# Fitting a nanobody to an acidic patch on a cytochrome c domain protein

A surface rich in carboxylates poses a chemical problem: these groups are well solvated, and a binder that covers them must replace the water it displaces with hydrogen bonds or opposite charges. The target here, a cytochrome c domain-containing protein from Flavobacteriaceae, presents such an acidic helix beside a patch of mixed hydrophobic and polar residues.

Target sequence: MKSINIPILLLSLIILSGCSNDSQSDLVEEQNPGASVTYSNTIQAIINNNCVGCHSNPPRNGAPFPLSNFDEVSTRANSGQLLRAISRQTGEPRAMPPSGRLPQATIDLVEQWIDEGLQEN

Starting nanobody: AVQLQASGGGFVQPGGSLRLSCAASGFTISTGRMGWFRQAPGKEREFVSSILTRIGYTNYADSVKGRFTISRDNSKNTVYLQMNSLRAEDTATYYCAKRQYRGGGSSNYYWGQGTQVTVSS

In silico complex, binder last:
């Protein structure tokens, strides 16, 4: 039995077709429900998953303050410290998280929460 | 209806200053992200500056940092752009904008009518 190699060559050209399925679709749909961003529905999970490892109560690894509850997070959000830190590029002084910048869509949810008045629920 | 009225444009020599004003009606600026964009003939509209009015958090395009200052007066429902050390490349129509966080997930802006800034000797 002989292997046929010609069909495989045609398949490789299809793989080079561009993908335009970058970031937008997944995060855009999740911003719609409820129209509002609250600490309990969105921000708590973002902070717990990305920040609380160091910003615990008490803080660890040189973190200057906790981010373990609504009051603590909303204080840093209201002052502008939270947005400033997470908006910096990876490698800039005081950029957060130290491991790398969050996706821009995640940062936009934090901005929306601040813009909508720092609602808890 | 929402309206944004930009004013304060004009002719100025290089090194000069102008202050643009954006009076908002139909909504309060006490929440939301307000911004300035500009468009030179034959170019795409580009970001200049923005302010998250609830907390006073500002952003600037690199090309204007140190020369332009965005501010707001919530009691007058007005945003300002102080433009100093103007250069020929600052010549453009300047637009005031309000960011929307509506469903559909895109960062849409309401645009006012522009005001012309011409920097020429």
């Amino acid at each position: 039995m002989k292997s046929i190699n010609i069909p495989i060559l045609l398949l490789s050209l299809i793989i080079l077709s561009g993908c335009s399925n970058d970031s937008q679709s997944d995060l855009v749909e999740e911003q719609n429900p409820g129209a509002s961003v609250t600490y309990s529905n969105t921000i708590q999970a973002i902070i717990n998953n990305n920040c609380v490892g160091c910003h615990s109560n008490p803080p660890r690894n040189g973190a200057p303050f906790p981010l373990s509850n609504f009051d603590e997070v909303s204080t840093r959000a209201n002052s502008g410290q939270l947005l400033r830190a997470i908006s910096r590029q990876t490698g800039e002084p005081r950029a957060m998280p130290p491991s790398g910048r969050l996706p821009q869509a995640t940062i936009d949810l934090v901005e929306q929460w601040i813009d909508e008045g720092l609602q808890e629920n | 209806a929402v309206q944004l009225q930009a004013s304060g444009g004009g002719f100025v020599q290089p090194g000069g200053s102008l202050r643009l004003s954006c009076a908002a009606s139909g909504f309060t600026i006490s929440t939301g992200r307000m911004g300035w964009f500009r468009q030179a003939p034959g170019k795409e509209r580009e970001f200049v500056s923005s302010i998250l009015t609830r907390i006073g958090y500002t952003n600037y395009a690199d090309s204007v940092k140190g020369r332009f200052t965005i501010s707001r007066d919530n009691s007058k429902n007005t945003v300002y752009l102080q433009m100093n050390s103007l250069r020929a490349e600052d010549t453009a129509t300047y637009y005031c904008a309000k960011r929307q966080y509506r469903g559909g997930g895109s960062s849409n802006y309401y645009w006012g009518q522009g005001t012309q800034v011409t920097v020429s000797s």

All structures are computed, and effects on binding are estimated from those models rather than measured. Numbering runs sequentially along each chain, without an antibody scheme. Each round edits the parent sequence, meaning the best nanobody so far.

## Round 1: Arg33→His/Arg99→Lys/Tyr101→Asn

In CDR1, Arg33 forms a salt bridge with target Glu111. In CDR3, Arg99 pairs with target Asp108 and Glu111, while Tyr101 hydrogen-bonds to that glutamate and lies against target Gln112 and Asp115. What does replacing all three do?

Prediction: The combination is expected to hurt, and the starting sequence stays. No reliable pose emerges. Shorter side chains may struggle to reach the acids, but no single edit can be blamed.

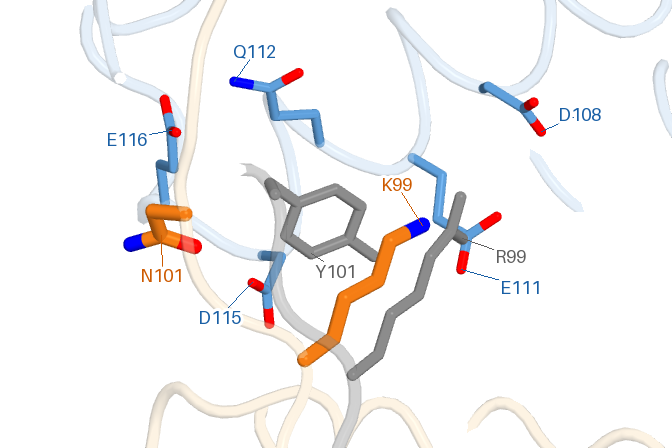
Tyr101→Asn/Arg99→Lys near target Asp108, Glu111 and Asp115, with old side chains gray, new ones orange and target residues blue. Only one of the repeated predictions is pictured each time, with dashes for its possible hydrogen bonds; only those that persist from model to model count as bonds in the text.

## Round 2: Gly32→Tyr/Tyr101→Asn/Gly104→Tyr

The backbone of CDR1 Gly32 hydrogen-bonds to target Asp115, Tyr101 covers the acidic helix, and Gly104 in CDR3 has no stable partner. How does redistributing tyrosines fare?

Prediction: This too is expected to hurt and is dropped. The placement is uncertain, so crowding at position 32 and loss of the ring at 101 are only possible causes.

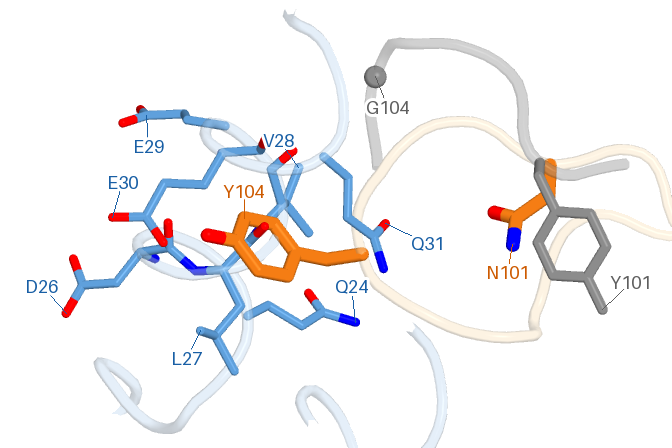
Gly104→Tyr/Tyr101→Asn overlaid on the parent pose, near target Gln24 and Asp26 through Gln31.

## Round 3: Arg33→Tyr/Tyr57→Phe/Arg102→Leu

Arg33 pairs with target Glu111, Tyr57 in CDR2 rests on target Leu83 and Arg84, and Arg102 in CDR3 grazes target Asn32. What follows from removing two charges and a hydroxyl?

Prediction: These edits are expected to help, and all enter the parent sequence. In a shifted pose, Tyr33 brushes target Glu111 and Asp115, Phe57 keeps the same packing, and Leu102 has no lasting contact. Tyr101 moves its hydrogen bond from target Glu111 to Asp115. The salt bridge at 33 and hydroxyl at 57 seem dispensable, though the contacts do not reveal the source of the gain.

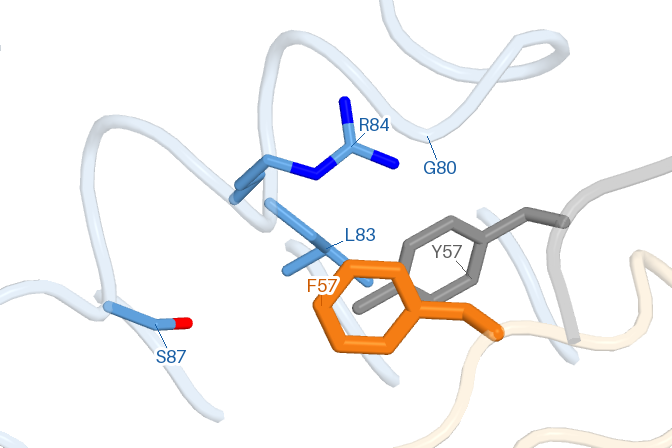
Tyr57→Phe beside target Gly80, Leu83, Arg84 and Ser87.

## Round 4: Thr31→Val/Tyr101→Leu/Gly105→Ala

Thr31 in CDR1 lightly touches target Asp115, now the hydrogen-bond partner of Tyr101. Gly105 in CDR3 skims target Ala105, Asp108 and Leu109. How do aliphatic replacements fare?

Prediction: They are expected to hurt greatly and are discarded. The model finds no dependable pose, perhaps because leucine cannot hydrogen-bond to the acids it would cover.

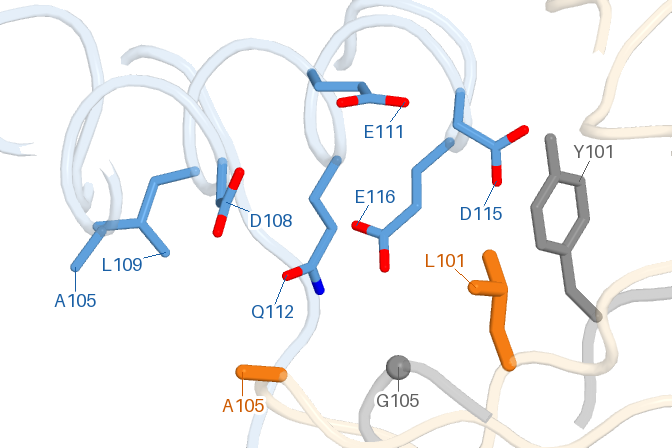
Tyr101→Leu/Gly105→Ala near target Ala105, Asp108, Gln112 and Asp115.

## Round 5: Tyr101→His/Gly105→Leu/Ser106→His

Tyr101 meets target Gln112 and Asp115, Gly105 grazes the same helix, and neighboring Ser106 has no regular partner. What does this CDR3 revision do?

Prediction: The parent sequence stays, as the revision is expected to hurt badly. With the pose unresolved, histidine's shorter reach at 101 and leucine's bulk at 105 are both suspects.

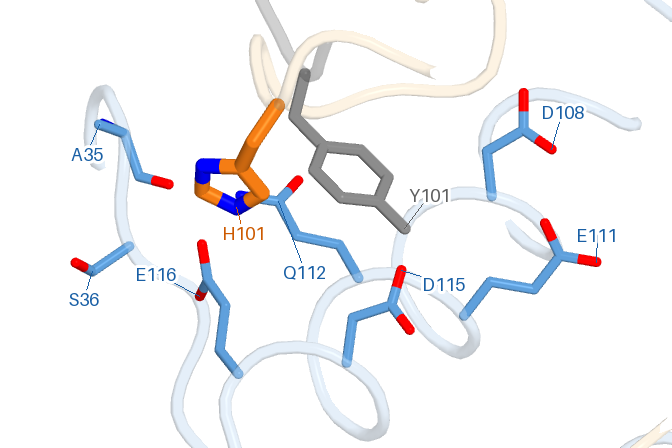
Tyr101→His overlaid on the parent pose, near target Glu111, Gln112 and Asp115.

## Round 6: Leu52→Phe/Gly105→Tyr/Asn108→Gln

Leu52 in CDR2 leans on target Asp115. In CDR3, Gly105 skims the acidic helix and Asn108 makes no consistent contact. What happens when all three grow?

Prediction: Enlarging them is expected to hurt severely, and none is kept. No clear pose results; the new rings may need more room than the interface offers.

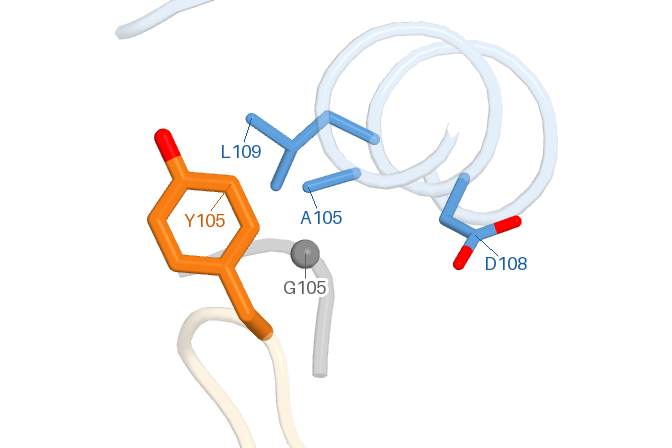
Gly105→Tyr beside target Ala105, Asp108 and Leu109.

## Round 7: Tyr101→Ser/Gly105→His/Tyr110→Leu

Within CDR3, Tyr101 bonds to target Asp115, Gly105 lies near target Leu109, and Tyr110 lacks a stable contact. What is the effect of this trio?

Prediction: It is expected to hurt greatly and is set aside. The docking is uncertain, but serine probably cannot reach as far as tyrosine, despite sharing its hydroxyl.

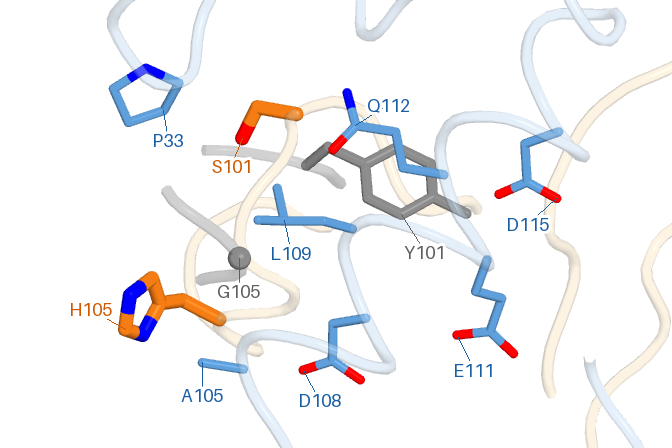
Tyr101→Ser/Gly105→His near target Asp108, Leu109, Gln112 and Asp115.

## Round 8: Leu52→Phe/Ile55→His/Ser106→Gly

Leu52 touches target Asp115, Ile55 nestles against target Asn78 and Ile114, and Ser106 has no settled partner. How does CDR2 respond to two added rings?

Prediction: Expected to hurt badly, this set is dropped. No trustworthy pose remains, possibly because flat rings fit poorly where branched aliphatic side chains sit.

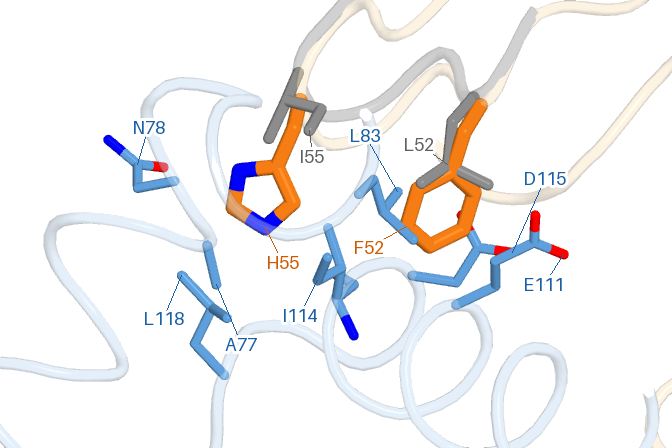
Ile55→His/Leu52→Phe overlaid on the parent pose, near target Asn78, Ile114 and Asp115.

## Round 9: Thr31→Lys/Leu52→Arg/Phe57→Trp

Thr31 and Leu52 both border target Asp115, while Phe57 covers target Leu83 and Arg84. What do two positive charges and a larger ring bring?

Prediction: Together they are expected to hurt severely and are rejected. The pose is undetermined; poor steric fit may outweigh any attraction to the acids.

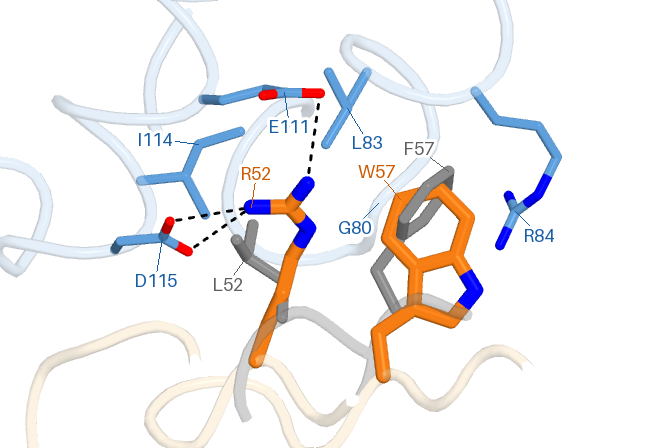
Leu52→Arg/Phe57→Trp near target Leu83, Arg84, Glu111 and Asp115.

## Round 10: Tyr101→Lys/Ser107→Thr

Tyr101 lies on target Gln112 and bonds to target Asp115, whereas Ser107 in CDR3 has no persistent contact. How does this pair compare?

Prediction: It is expected to make little difference, so the parent sequence stands. The pose shifts, Lys101 forms salt bridges with target Asp108 and Glu111, and Thr107 stays unengaged. Binder Tyr33 gains a hydrogen bond to target Glu111, as does the binder's Thr58 backbone to target Arg84. However, binder Arg54 loses its bond to target Ile114, and binder Arg99 its bridge to target Asp108. The gains and losses plausibly cancel.

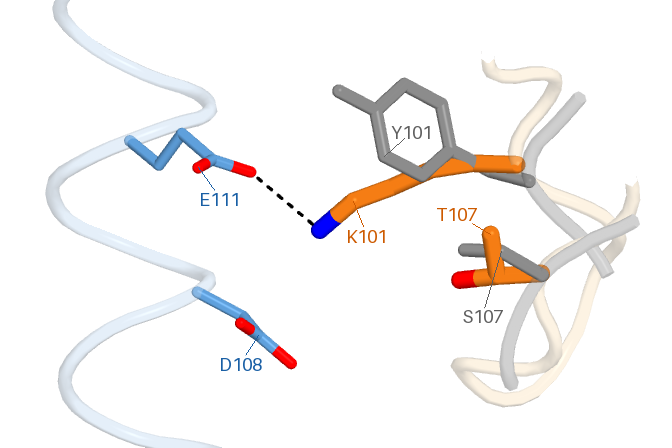
Tyr101→Lys/Ser107→Thr near target Asp108 and Glu111, with the parent overlaid on the variant's pose.

## Round 11: Ile55→Ser/Tyr110→Arg

Ile55 sits against target Asn78 and Ile114; Tyr110 has no regular partner. What comes of making both more polar?

Prediction: This is expected to hurt greatly and is not retained. Lost hydrophobic packing at 55 is a reasonable guess, with no reliable pose to confirm it.

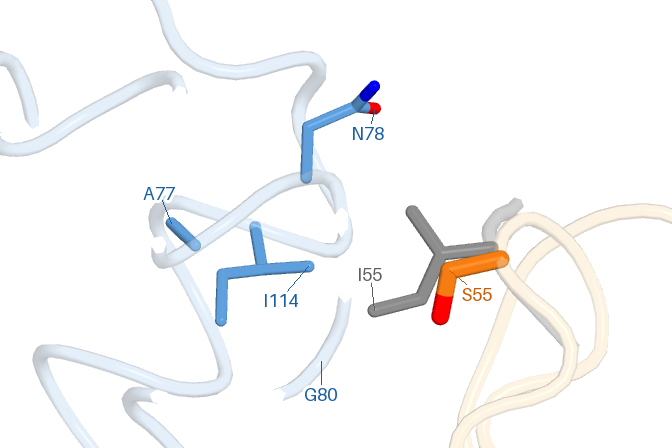
Ile55→Ser beside target Ala77, Asn78, Gly80 and Ile114.

## Round 12: Ser107→Tyr/Asn108→Ser

Neither of these CDR3 residues consistently touches the target. Does editing them matter?

Prediction: The pair is expected to hurt and is dropped. The pose becomes uncertain, which the contacts do not explain.

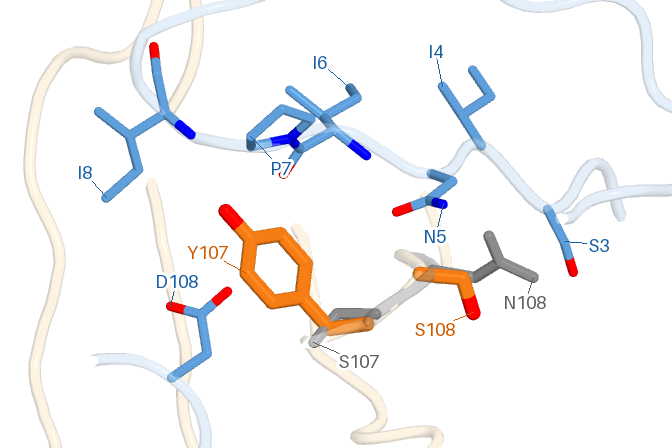
Asn108→Ser/Ser107→Tyr overlaid on the parent pose, near target Ser3 through Ile8 and Asp108.

## Round 13: Phe57→Thr/Gly105→Pro/Tyr109→Glu

Phe57 rests on target Leu83 and Arg84, Gly105 brushes the acidic helix, and Tyr109 in CDR3 holds no stable contact. How do these replacements fare?

Prediction: They are expected to hurt badly, leaving the parent sequence in place. No convincing pose appears. Lost ring packing, a stiffened loop or added negative charge could each contribute.

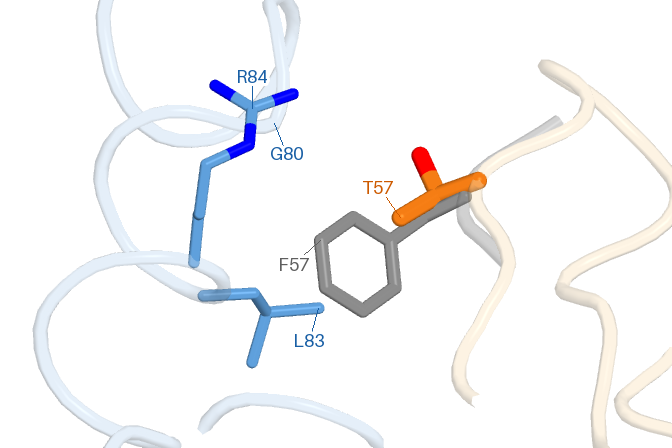
Phe57→Thr overlaid on the parent pose, beside target Gly80, Leu83 and Arg84.

## Round 14: Arg54→His/Gly105→Asn/Asn108→Trp

Arg54 in CDR2 hydrogen-bonds to the backbone of target Ile114 and Asp115 and touches target Gly117. Gly105 makes glancing contact, and Asn108 none that lasts. What happens here?

Prediction: The set is expected to hurt severely and is discarded. Although the pose is unresolved, histidine may be too short to reach the carbonyls at the helix end.

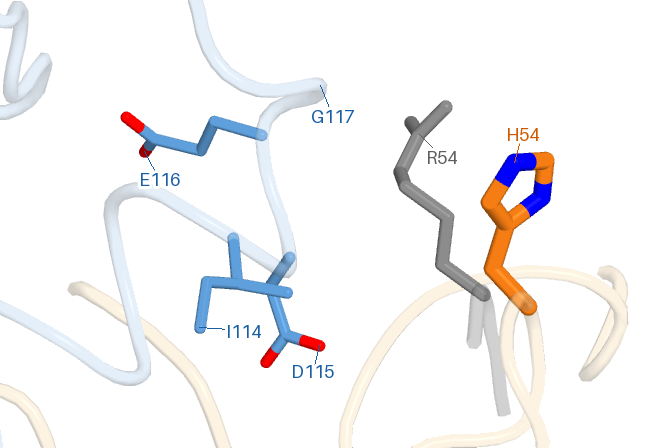
Arg54→His overlaid on the parent pose, near target Ile114 through Gly117.

## Round 15: Tyr101→Asp/Gly103→Ser/Ser107→Lys

Tyr101 engages target Gln112 and Asp115, while its CDR3 neighbors Gly103 and Ser107 lack firm partners. What does this arrangement of charges do?

Prediction: It is expected to hurt greatly and goes no further. The model cannot place the binder reliably, perhaps because the acidic helix repels Asp101.

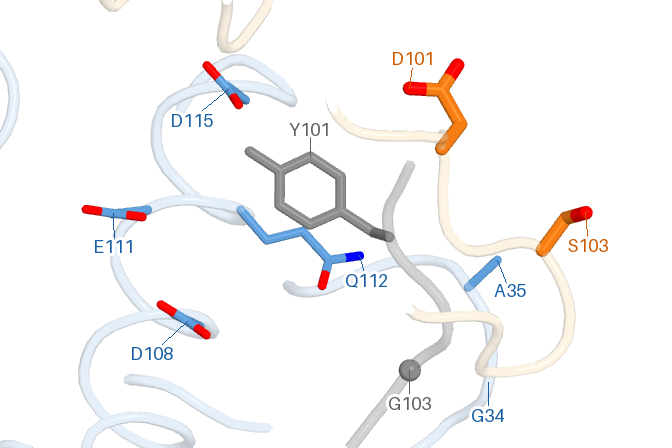
Tyr101→Asp/Gly103→Ser overlaid on the parent pose, near target Asp108, Glu111 and Asp115.

## Round 16: Arg99→Lys/Gln100→Asn/Asn108→Ser

Arg99 bridges target Asp108 and Glu111; binder Gln100 and Asn108 have no sustained contacts. What follows from shortening all three?

Prediction: The edits are expected to help and join the parent sequence. Lys99 keeps both salt bridges, while Asn100 and Ser108 remain unengaged. As the pose shifts, Tyr33 and Tyr101 settle against target Glu111, which takes back the Tyr101 hydrogen bond from target Asp115. Closer packing may explain the gain. Lys99 and Ser108 also appear in unfavorable rounds 1 and 12, so a group's result says little about each member.

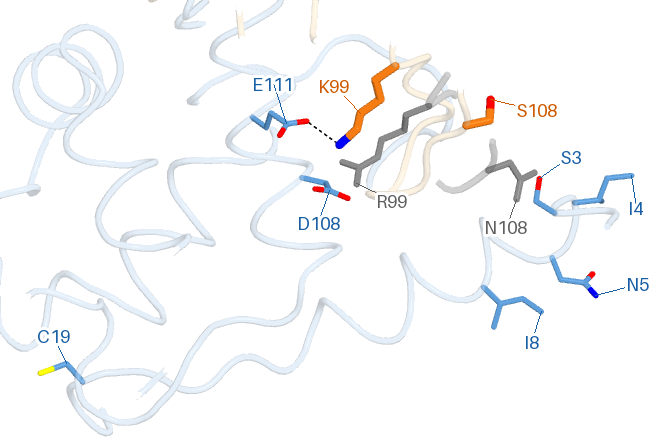
Arg99→Lys/Asn108→Ser near target Ile4, Asn5, Asp108 and Glu111.

## Round 17: Tyr33→Arg/Arg54→Gly/Ser106→Thr

Tyr33 lies against target Glu111, Arg54 bonds to the backbone of target Ile114 and Asp115, and Ser106 has no fixed partner. What does relocating an arginine do?

Prediction: The exchange is expected to hurt and is not adopted. In a shifted pose, Arg33 regains its bridge to target Glu111, the backbones of Gly54 and Ile55 bond to target Asp115, and Thr106 stays unengaged. Binder Leu52, Ile55 and Phe57 lose contact with target Ile114, Asn78 and Leu83, respectively. The new polar contacts apparently cannot repay that packing and the missing Arg54 side chain.

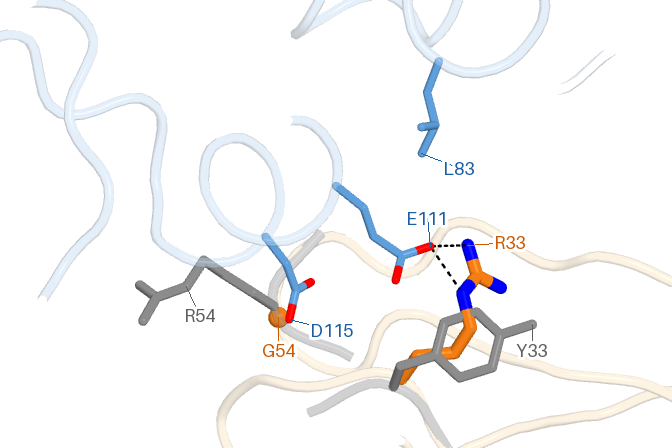
Arg54→Gly/Tyr33→Arg near target Leu83, Glu111 and Asp115, with the parent overlaid on the variant's pose.

## Round 18: Thr53→Met/Gly56→Leu

Thr53 and Gly56 lie between CDR2's contact residues without steadily touching the target themselves. What do larger hydrophobic side chains do here?

Prediction: They are expected to help, and both are carried forward. The pose shifts, yet neither Met53 nor Leu56 gains a stable partner. Direct contacts leave the result unexplained, though an effect on loop shape is possible.

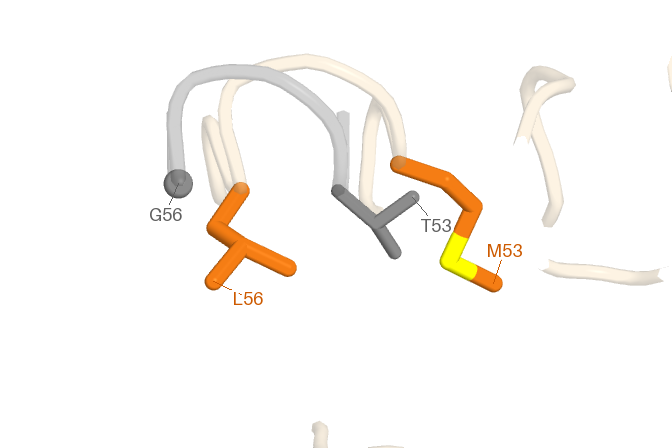
Thr53→Met/Gly56→Leu, with no target residue close enough to be drawn.

## What this target wants from a binder

The best design combines rounds 3, 16 and 18, whose edits together are expected to help greatly relative to the start. Its interface is modelled with confidence.

Final nanobody: AVQLQASGGGFVQPGGSLRLSCAASGFTISTGYMGWFRQAPGKEREFVSSILMRILFTNYADSVKGRFTISRDNSKNTVYLQMNSLRAEDTATYYCAKKNYLGGGSSSYYWGQGTQVTVSS

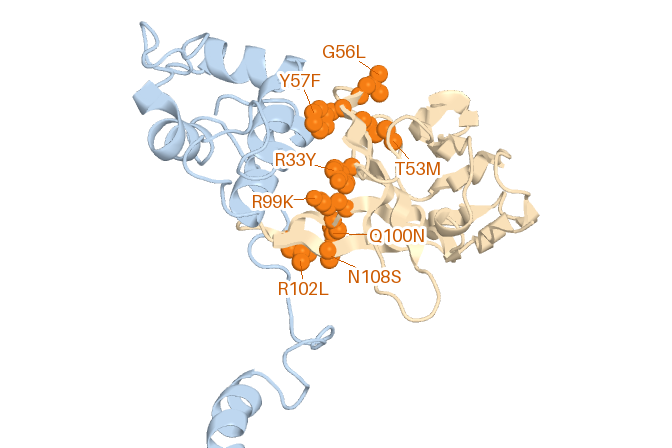
The whole final complex, with the target pale blue, the binder pale orange and side chains that differ from the start as orange spheres.

Along the acidic helix, the predictions favor a positive charge at binder position 99, here lysine, spanning target Asp108 and Glu111. Binder Tyr33 and Tyr101 pack around that glutamate. Position 101 appears to need a long hydrogen-bond donor, with lysine a roughly equal alternative in the one pairing tried. The binder's Gly32 backbone and long Arg54 side chain both hydrogen-bond to target Asp115.

In CDR2, the models favor branched aliphatic residues at 52 and 55 against target Ile114, and phenylalanine at 57 over target Gly80, Leu83 and Arg84. The binder's Thr58 backbone adds a hydrogen bond to that arginine. Methionine at 53 and leucine at 56 are favored as a pair, apparently indirectly.

The predictions disfavor combinations that enlarge binder Leu52, shorten Arg54, make Ile55 polar, replace Gly105, or put a short, acidic or purely aliphatic side chain at 101. Each of those edits comes with others, so these cautions are inferred from patterns across rounds.